# Fitting a minibinder to a DUF7718 protein

The surface the binder covered had two parts: a set of strands with a loop among them, and a neighboring helix. Together they offered a mixture of hydrophobic, polar and charged side chains. They belonged to a DUF7718 domain-containing protein from Anaerolineae, of which the sequence here may be a single domain.

Target sequence: MAQLNAPEDKVCKTLAQETAFEVSLDLGVMMRVRFVRQRNRIISFVVQLECLIDNNWYPIIRYDTAHQFAHYDILRPDGTQDKRPMSVTDFNEALTYAQQDIKANFRYYRTRFEGWLNE

Starting binder, 73 residues: MREYIRAIIESYREGNVERALEFLKELKEAFGLSREEMDDVVDELFDILLEIDPEAYAFLQKLTKYSEKLYEN

Structure prediction before any mutation:
């Protein structure tokens, strides 16, 4: 007798898996991505825009899932930050949104940061 | 089932996201996949594609979202 859908214990085989990579968006502009998943669900992530300004690499904006919710930090040259929740709360969607936002808007974020740096 | 998985991967690598999604739907229909079985397929695609191309996450997220829609009404 053949069993077409033999059960498997997927909980025992599910491990947290990490992916990390960097994308050069322009000269002196880098997006760093790290995420952890279990199967097809995102458990946590960090997506950070970094820019080379006056020979120094600065973190500009960071999307992450610290504190168990998706949010982003607006980073300032003086080391202060403004933490804001993301309107997208599903982590799988938030990870995509974060990358798309940075790819679309990094020039604006860089210019804003440069303005603060010159204050 | 392997043929469909291969076709999905090939469609992604050719830049044809919509064709890849069509193959996923055909796979579901051809094998009568339960939600749990579909999740296994999607998980396998994560394993394969992220090893080859870490930037494939955006496609994989679309594929995940589409797979969830196939079980909604």
């Amino acid at each position: 007798m053949a069993q077409l859908n033999a059960p498997e214990d997927k909980v025992c085989k599910t491990l947290a898996q990490e992916t990390a990579f960097e994308v050069s968006l322009d000269l002196g502009v880098m997006m760093r991505v790290r995420f952890v998943r279990q199967r097809n669900r995102i458990i946590s992530f960090v997506v950070q825009l970094e820019c080379l300004i006056d020979n120094n690499w600065y973190p500009i904006i960071r999307y992450d899932t610290a504190h168990q919710f998706a949010h982003y930090d607006i980073l300032r040259p003086d080391g202060t930050q403004d933490k804001r929740p993301m309107s997208v709360t599903d982590f799988n969607e938030a990870l995509t949104y974060a990358q798309q936002d940075i790819k679309a808007n990094f020039r604006y974020y860089r210019t804003r940061f440069e303005g603060w740096l010159n204050e | 089932m392997r043929e469909y998985i291969r076709a999905i991967i090939e469609s992604y690598r050719e830049g044809n996201v919509e064709r890849a999604l069509e193959f996923l739907k055909e796979l579901k229909e051809a094998f009568g996949l339960s939600r749990e079985e579909m999740d296994d397929v999607v998980d396998e695609l994560f394993d394969i594609l992220l090893e080859i191309d870490p930037e494939a996450y955006a496609f994989l997220q679309k594929l995940t979202k589409y797979s969830e829609k196939l079980y909604e009404n």

All structures and binding outcomes here were computational estimates, and none was measured.

The binder's helix 3 lay along the target's strands and loop, with D40, D43 and D47 pairing with target R37 and R39. A short binder loop carried P54 and E55 over target F21, and helix 4 reached the target helix around N92. A script chose the swaps, and each variant was built on and compared with the current lead, initially the starting design.

## Where the strands meet the target helix

With L50→M in helix 3, predicted affinity was lower. Leucine had rested against target F35 and R37, whereas methionine only grazed T19 and F35. Binder E55 also lost its salt bridge to target K103, and Q61 its contact with E93. The flexible, unbranched chain probably filled this spot less snugly.

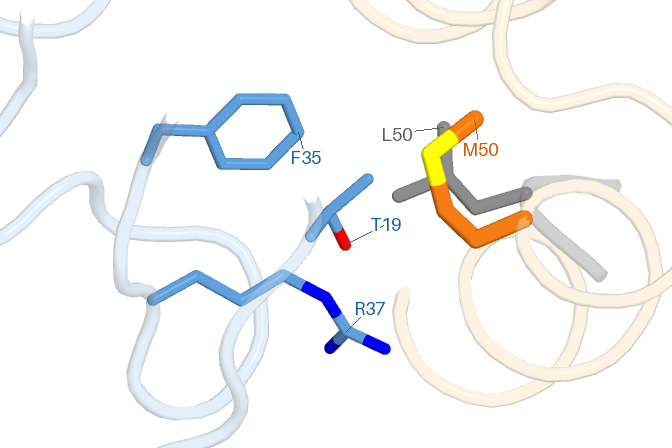
L50→M beside target T19, F35 and R37, with the old side chain gray, the new one orange and target residues blue. Dashes in these pictures mark polar contacts in a single prediction; the discussion ignores those that don't recur across predictions.

Combining L50→G with E68→L gave a much poorer predicted binder, whose placement on the target was uncertain. Glycine removed the side chain that had met target F35 and R37, while leucine in helix 4 could not keep the salt bridge to R41. Either could have been responsible.

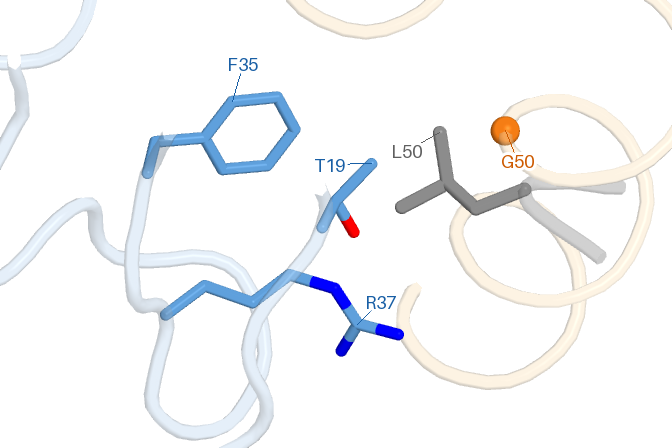
L50→G near target T19, F35 and R37.

The swap A58→I, in helix 4, was predicted to bind far more tightly. Alanine had hardly reached target T96, but isoleucine settled against Q99, and binder Q61 gained a hydrogen bond to N92. The added hydrophobic bulk apparently filled space beside the target helix, outweighing the loss of the E55–K103 salt bridge and Q61's contact with E93. This became the current lead.

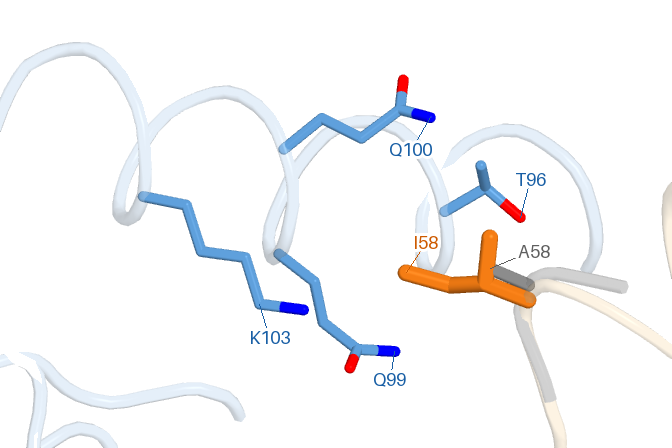
A58→I facing target T96, Q99, Q100 and K103.

One turn along, Q61→T was computed to be strongly unfavorable. Threonine still touched target N92 but hydrogen-bonded to T96 instead, and the binder shifted. Its Y57 moved toward target F21, giving up I42 and a hydrogen bond to the N92 backbone. New contacts from binder V42 to N40 and E55 to K103 did not compensate. Branching so close to the backbone may have suited this position poorly.

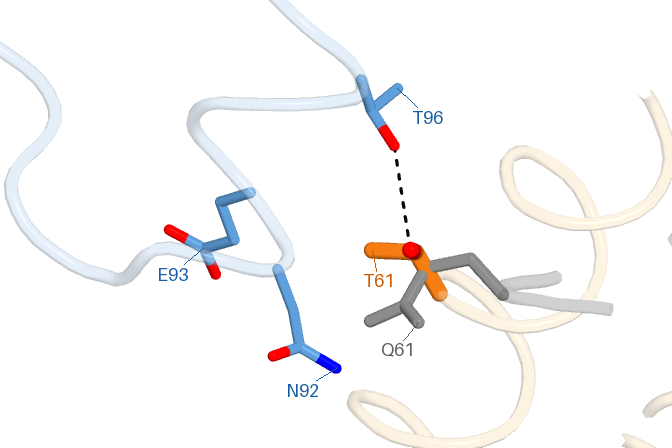
Q61→T with target N92, E93 and T96.

Predicted affinity was much lower with L50→A and E55→D together, and no reliable binding arrangement emerged. Both swaps shortened side chains that lay on the strands, L50 on target F35 and R37, and E55 on F21 and V23. Lost reach was a plausible cause, though neither swap could be singled out.

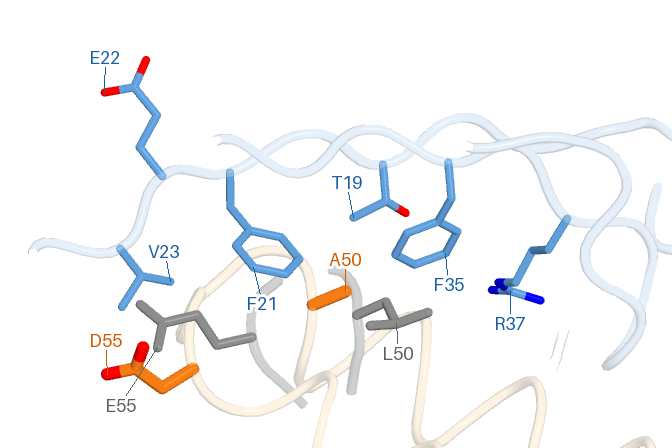
L50→A and E55→D near target F21, V23, F35 and R37.

## The arginine patch and its neighbors

The pair D43→W and P54→L was predicted to be severely damaging. In the lead, D43 had touched target R39 and hydrogen-bonded to N40, while P54 sat on F21. The variant put a bulky ring in a polar spot and removed the binder loop's rigid proline. With no dependable model of the complex, the harm could not be assigned.

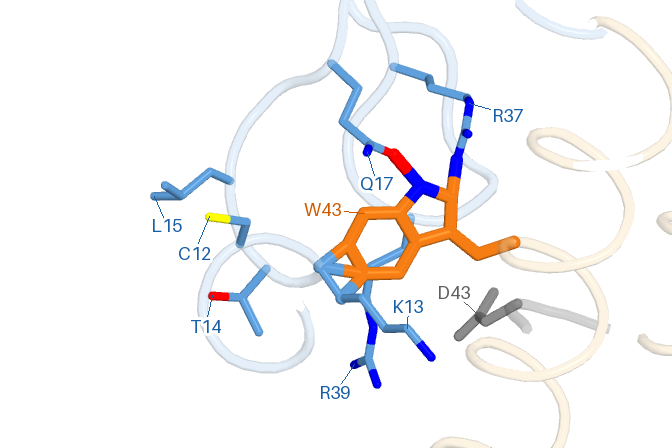
D43→W near target Q17, R37 and R39.

Back on helix 4, I58→M made a poorer predicted binder. Methionine touched target T96, Q99 and Q100, where isoleucine had leaned on Q99, so wider contact did not explain the result. Isoleucine's compact, less flexible shape may have mattered more than reach.

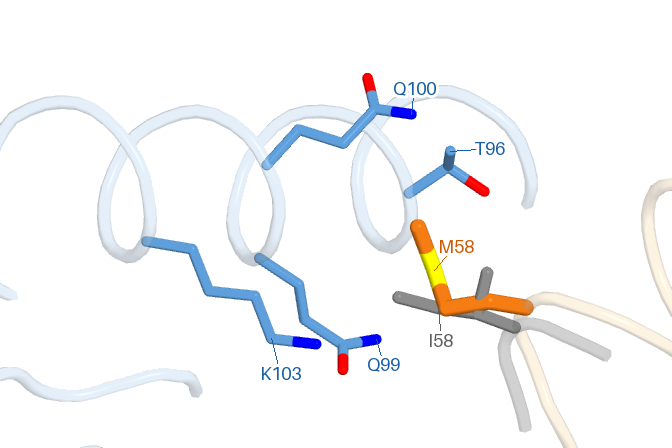
I58→M against target T96, Q99, Q100 and K103.

A variant carrying F46→S and D47→E was predicted to bind far more weakly and could not be placed with confidence. F46 had covered target R37 and N40, and D47 had formed salt bridges with R37 and R39. Serine discarded the ring, and glutamate kept the charge on a longer arm, so either packing or salt-bridge geometry might have suffered.

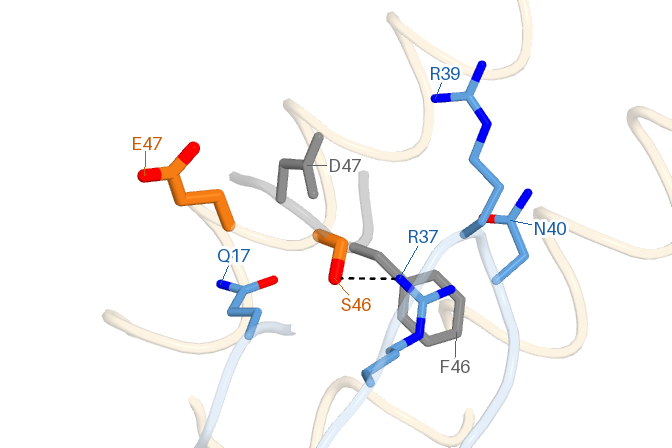
F46→S and D47→E beside target Q17, R37, R39 and N40.

## Around target F35 and N92

When E55→D came with Q61→M, predicted affinity was much lower. Aspartate only brushed target F21 and V23, on which glutamate had rested. Methionine touched I42 and N92 but could not reproduce glutamine's hydrogen bond to N92. Both losses were credible causes.

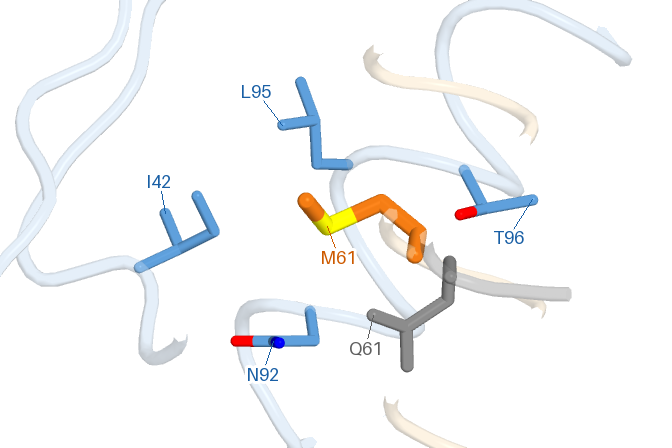
Q61→M among target I42, N92, L95 and T96.

Together, F46→Y and Y57→F were predicted to be tolerated, with little net change, and the lead stayed. Y46 met target R37 and N40 as phenylalanine had. In helix 4, F57 lost tyrosine's hydrogen bonds to target N92 but packed against it, along with F35, I42 and L95.

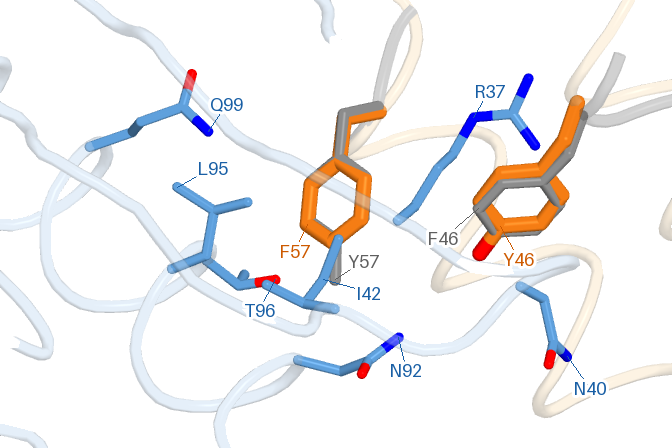
Y57→F and F46→Y with target R37, N40, I42, N92 and L95.

On its own, Y57→F was predicted to be advantageous, and it joined I58 in the current lead. The ring again lay among target F35, I42, N92 and L95. This largely hydrophobic pocket seemed to prefer a plain ring to a hydroxyl, which is costly to shield from water even when it finds partners. By comparison, F46→Y had probably cancelled the gain in the previous variant, though its contacts did not show why.

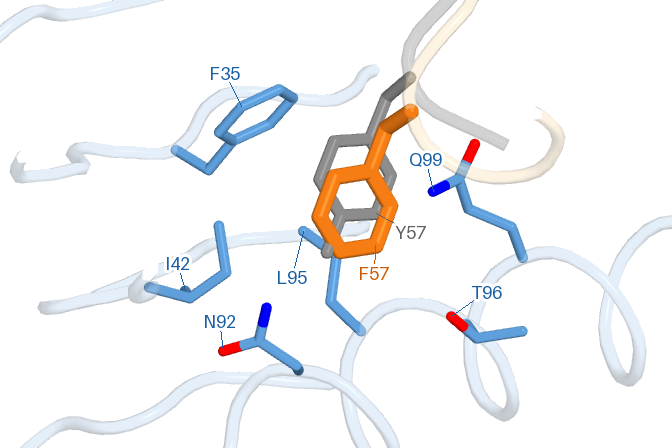
Y57→F among target F35, I42, N92 and L95.

Q61→N left predicted affinity about the same. Glutamine had engaged target N92, while the shorter amide hydrogen-bonded to N92, E93 and T96, and binder I58 picked up T96. Exposed hydrogen bonds compete with water, which may be why these brought no clear benefit. The swap was not retained here.

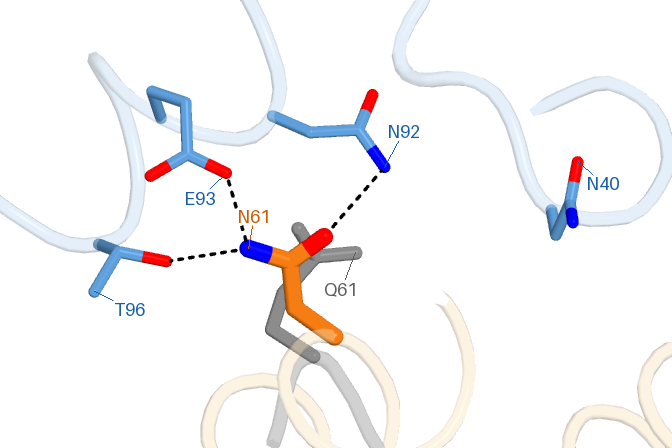
Q61→N beside target N92, E93 and T96.

## The loop edge and the hydrophobic floor

In helix 3, V42→I was computed to be neutral and was set aside. The binder's valine had made no lasting contact, and isoleucine merely skimmed target N40. The position seemed too peripheral for an extra carbon to matter.

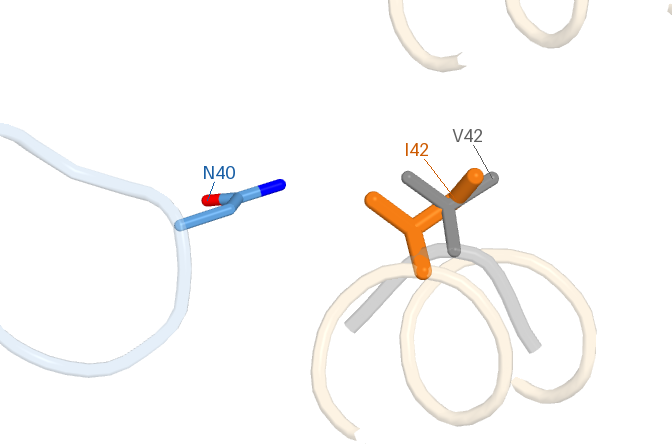
V42→I near target N40.

Predicted binding was far weaker after L50→Y. Tyrosine lay on target T19 and F35 instead of F35 and R37, and binder I58 lost its hold on Q99. The ring may have been too large to seat without disturbing helix 4. Taken with methionine, and the inconclusive glycine and alanine pairs, this suggested a site closely matched to leucine.

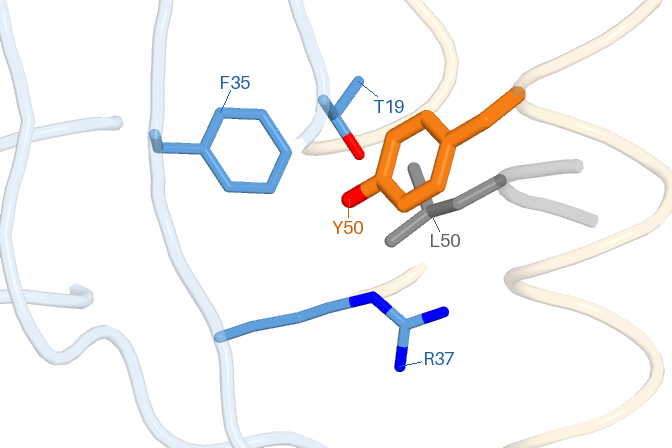
L50→Y beside target T19, F35 and R37.

D43→V with F57→L was computed to be unfavorable. Valine kept the contact with target R39 and added N40, while leucine held F35 and L95 but no longer reached I42 or N92. Elsewhere, binder V42 met N40, and Q61 hydrogen-bonded to the N92 backbone.

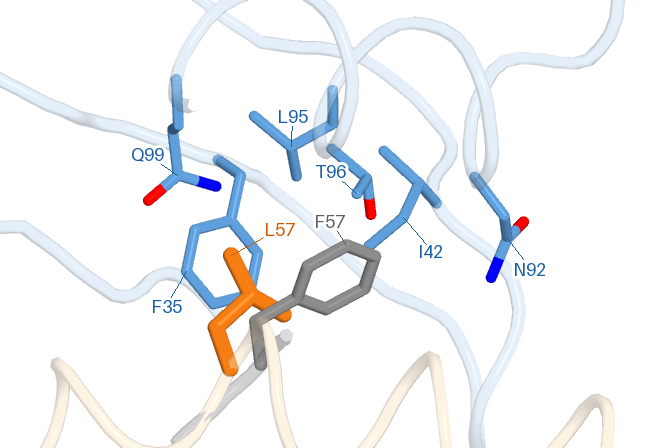
F57→L among target F35, I42, N92 and L95.

F57→L alone was a much poorer predicted binder. The binder shifted, and leucine touched target F21, F35 and L95, again leaving I42 and N92. Binder Q61 traded its hydrogen bond to N92 for one to that residue's backbone, and V42 met N40. Leucine seemed too small to span the pocket as a ring did. The milder loss in the previous variant suggested that V43 had partly compensated, although it was never tried alone.

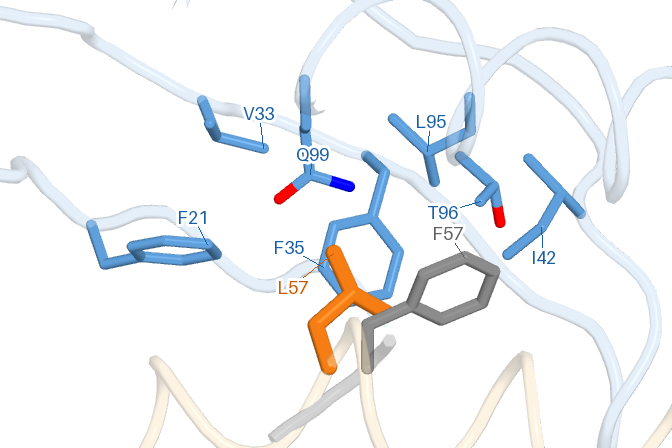
F57→L with target F21, F35, I42 and L95.

## The polar rim

Predicted affinity was higher with Q61→N and T64→L, and both entered the current lead. N61 hydrogen-bonded to target N92, E93 and T96, while L64, further along helix 4, packed against the N40 that threonine had scarcely touched. Binder D43 gained a hydrogen bond to N40, I58 reached T96, and K65 settled against E93. Since Q61→N alone had been neutral, leucine's reach probably made the difference, either by itself or in cooperation with N61.

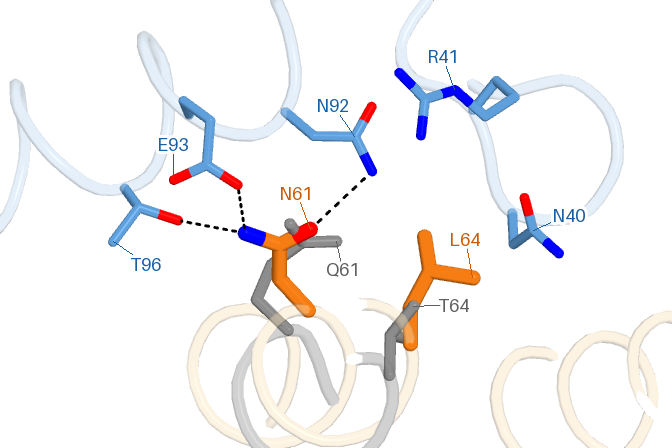
Q61→N and T64→L with target N40, R41, N92, E93 and T96.

N61→H was predicted to bind about as tightly, so asparagine stayed. Histidine kept the hydrogen bond to target T96 and lay against N92 and E93 without hydrogen-bonding to them. No single pattern of hydrogen bonds appeared essential here.

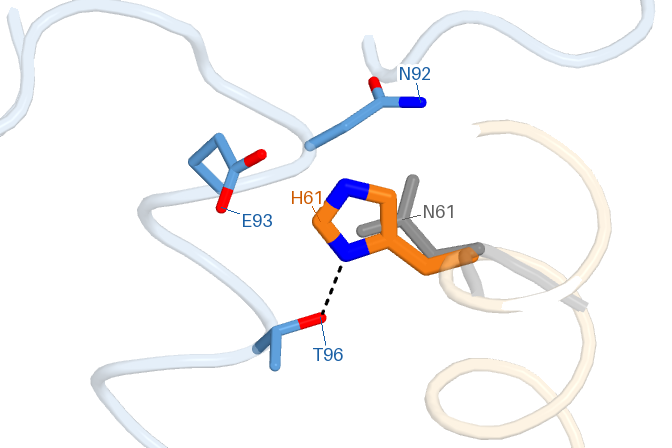
N61→H facing target N92, E93 and T96.

In the binder loop, E55→Q made no appreciable difference to predicted affinity, and the lead was unchanged. Glutamine rested on target F21 and V23 just as glutamate had. The charge seemed dispensable, while the poor results with aspartate, always paired with another swap, hinted that length mattered.

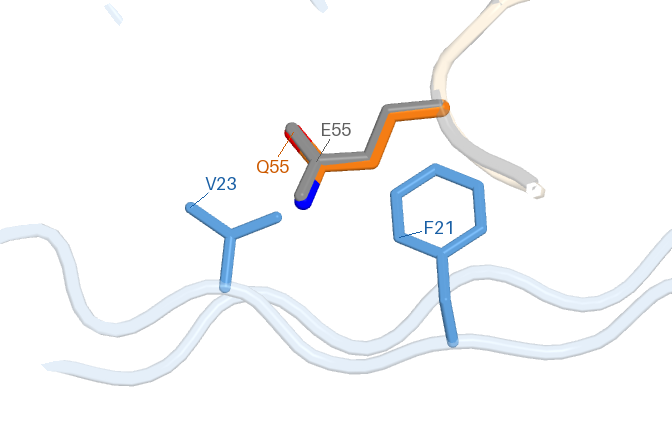
E55→Q over target F21 and V23.

## What this surface wanted

The best design carried Y57→F, A58→I, Q61→N and T64→L, all in helix 4. It was a far better predicted binder than the start, with a confidently modelled interface.

Final sequence: MREYIRAIIESYREGNVERALEFLKELKEAFGLSREEMDDVVDELFDILLEIDPEAFIFLNKLLKYSEKLYEN

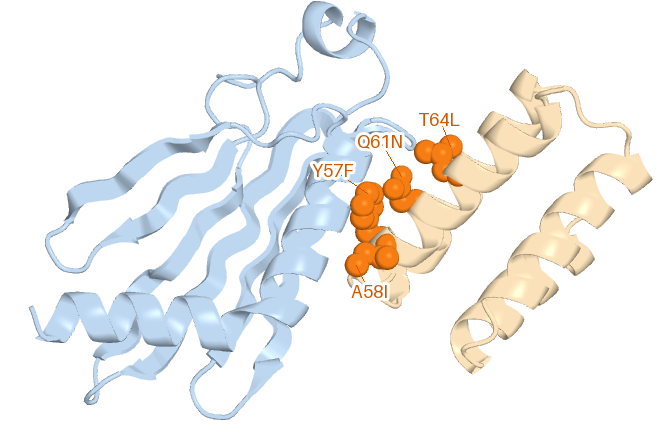
The final complex, with the target pale blue, the binder pale orange and side chains that differ from the start as orange spheres.

The predictions favored closely fitted hydrophobic side chains at the center: leucine at binder position 50 on target F35 and R37, phenylalanine at 57 among F35, I42, N92 and L95, and isoleucine at 58 against T96 and Q99. At the rim, they favored leucine at 64 on target N40, tested only alongside N61. Position 61 accepted glutamine, asparagine or histidine, and 55 accepted glutamate or glutamine.

Around that center, the best model retained binder D40, D43 and D47 at the target's arginines, F46 on R37 and N40, P54 on F21, and K65 paired with E93. Their individual importance was not established, and D43 may be replaceable.

The predictions argued against methionine or tyrosine at 50, leucine or the original tyrosine at 57, alanine or methionine at 58, and threonine at 61. On this surface, they tended to reward a side chain that fitted its space more than one that added hydrogen bonds.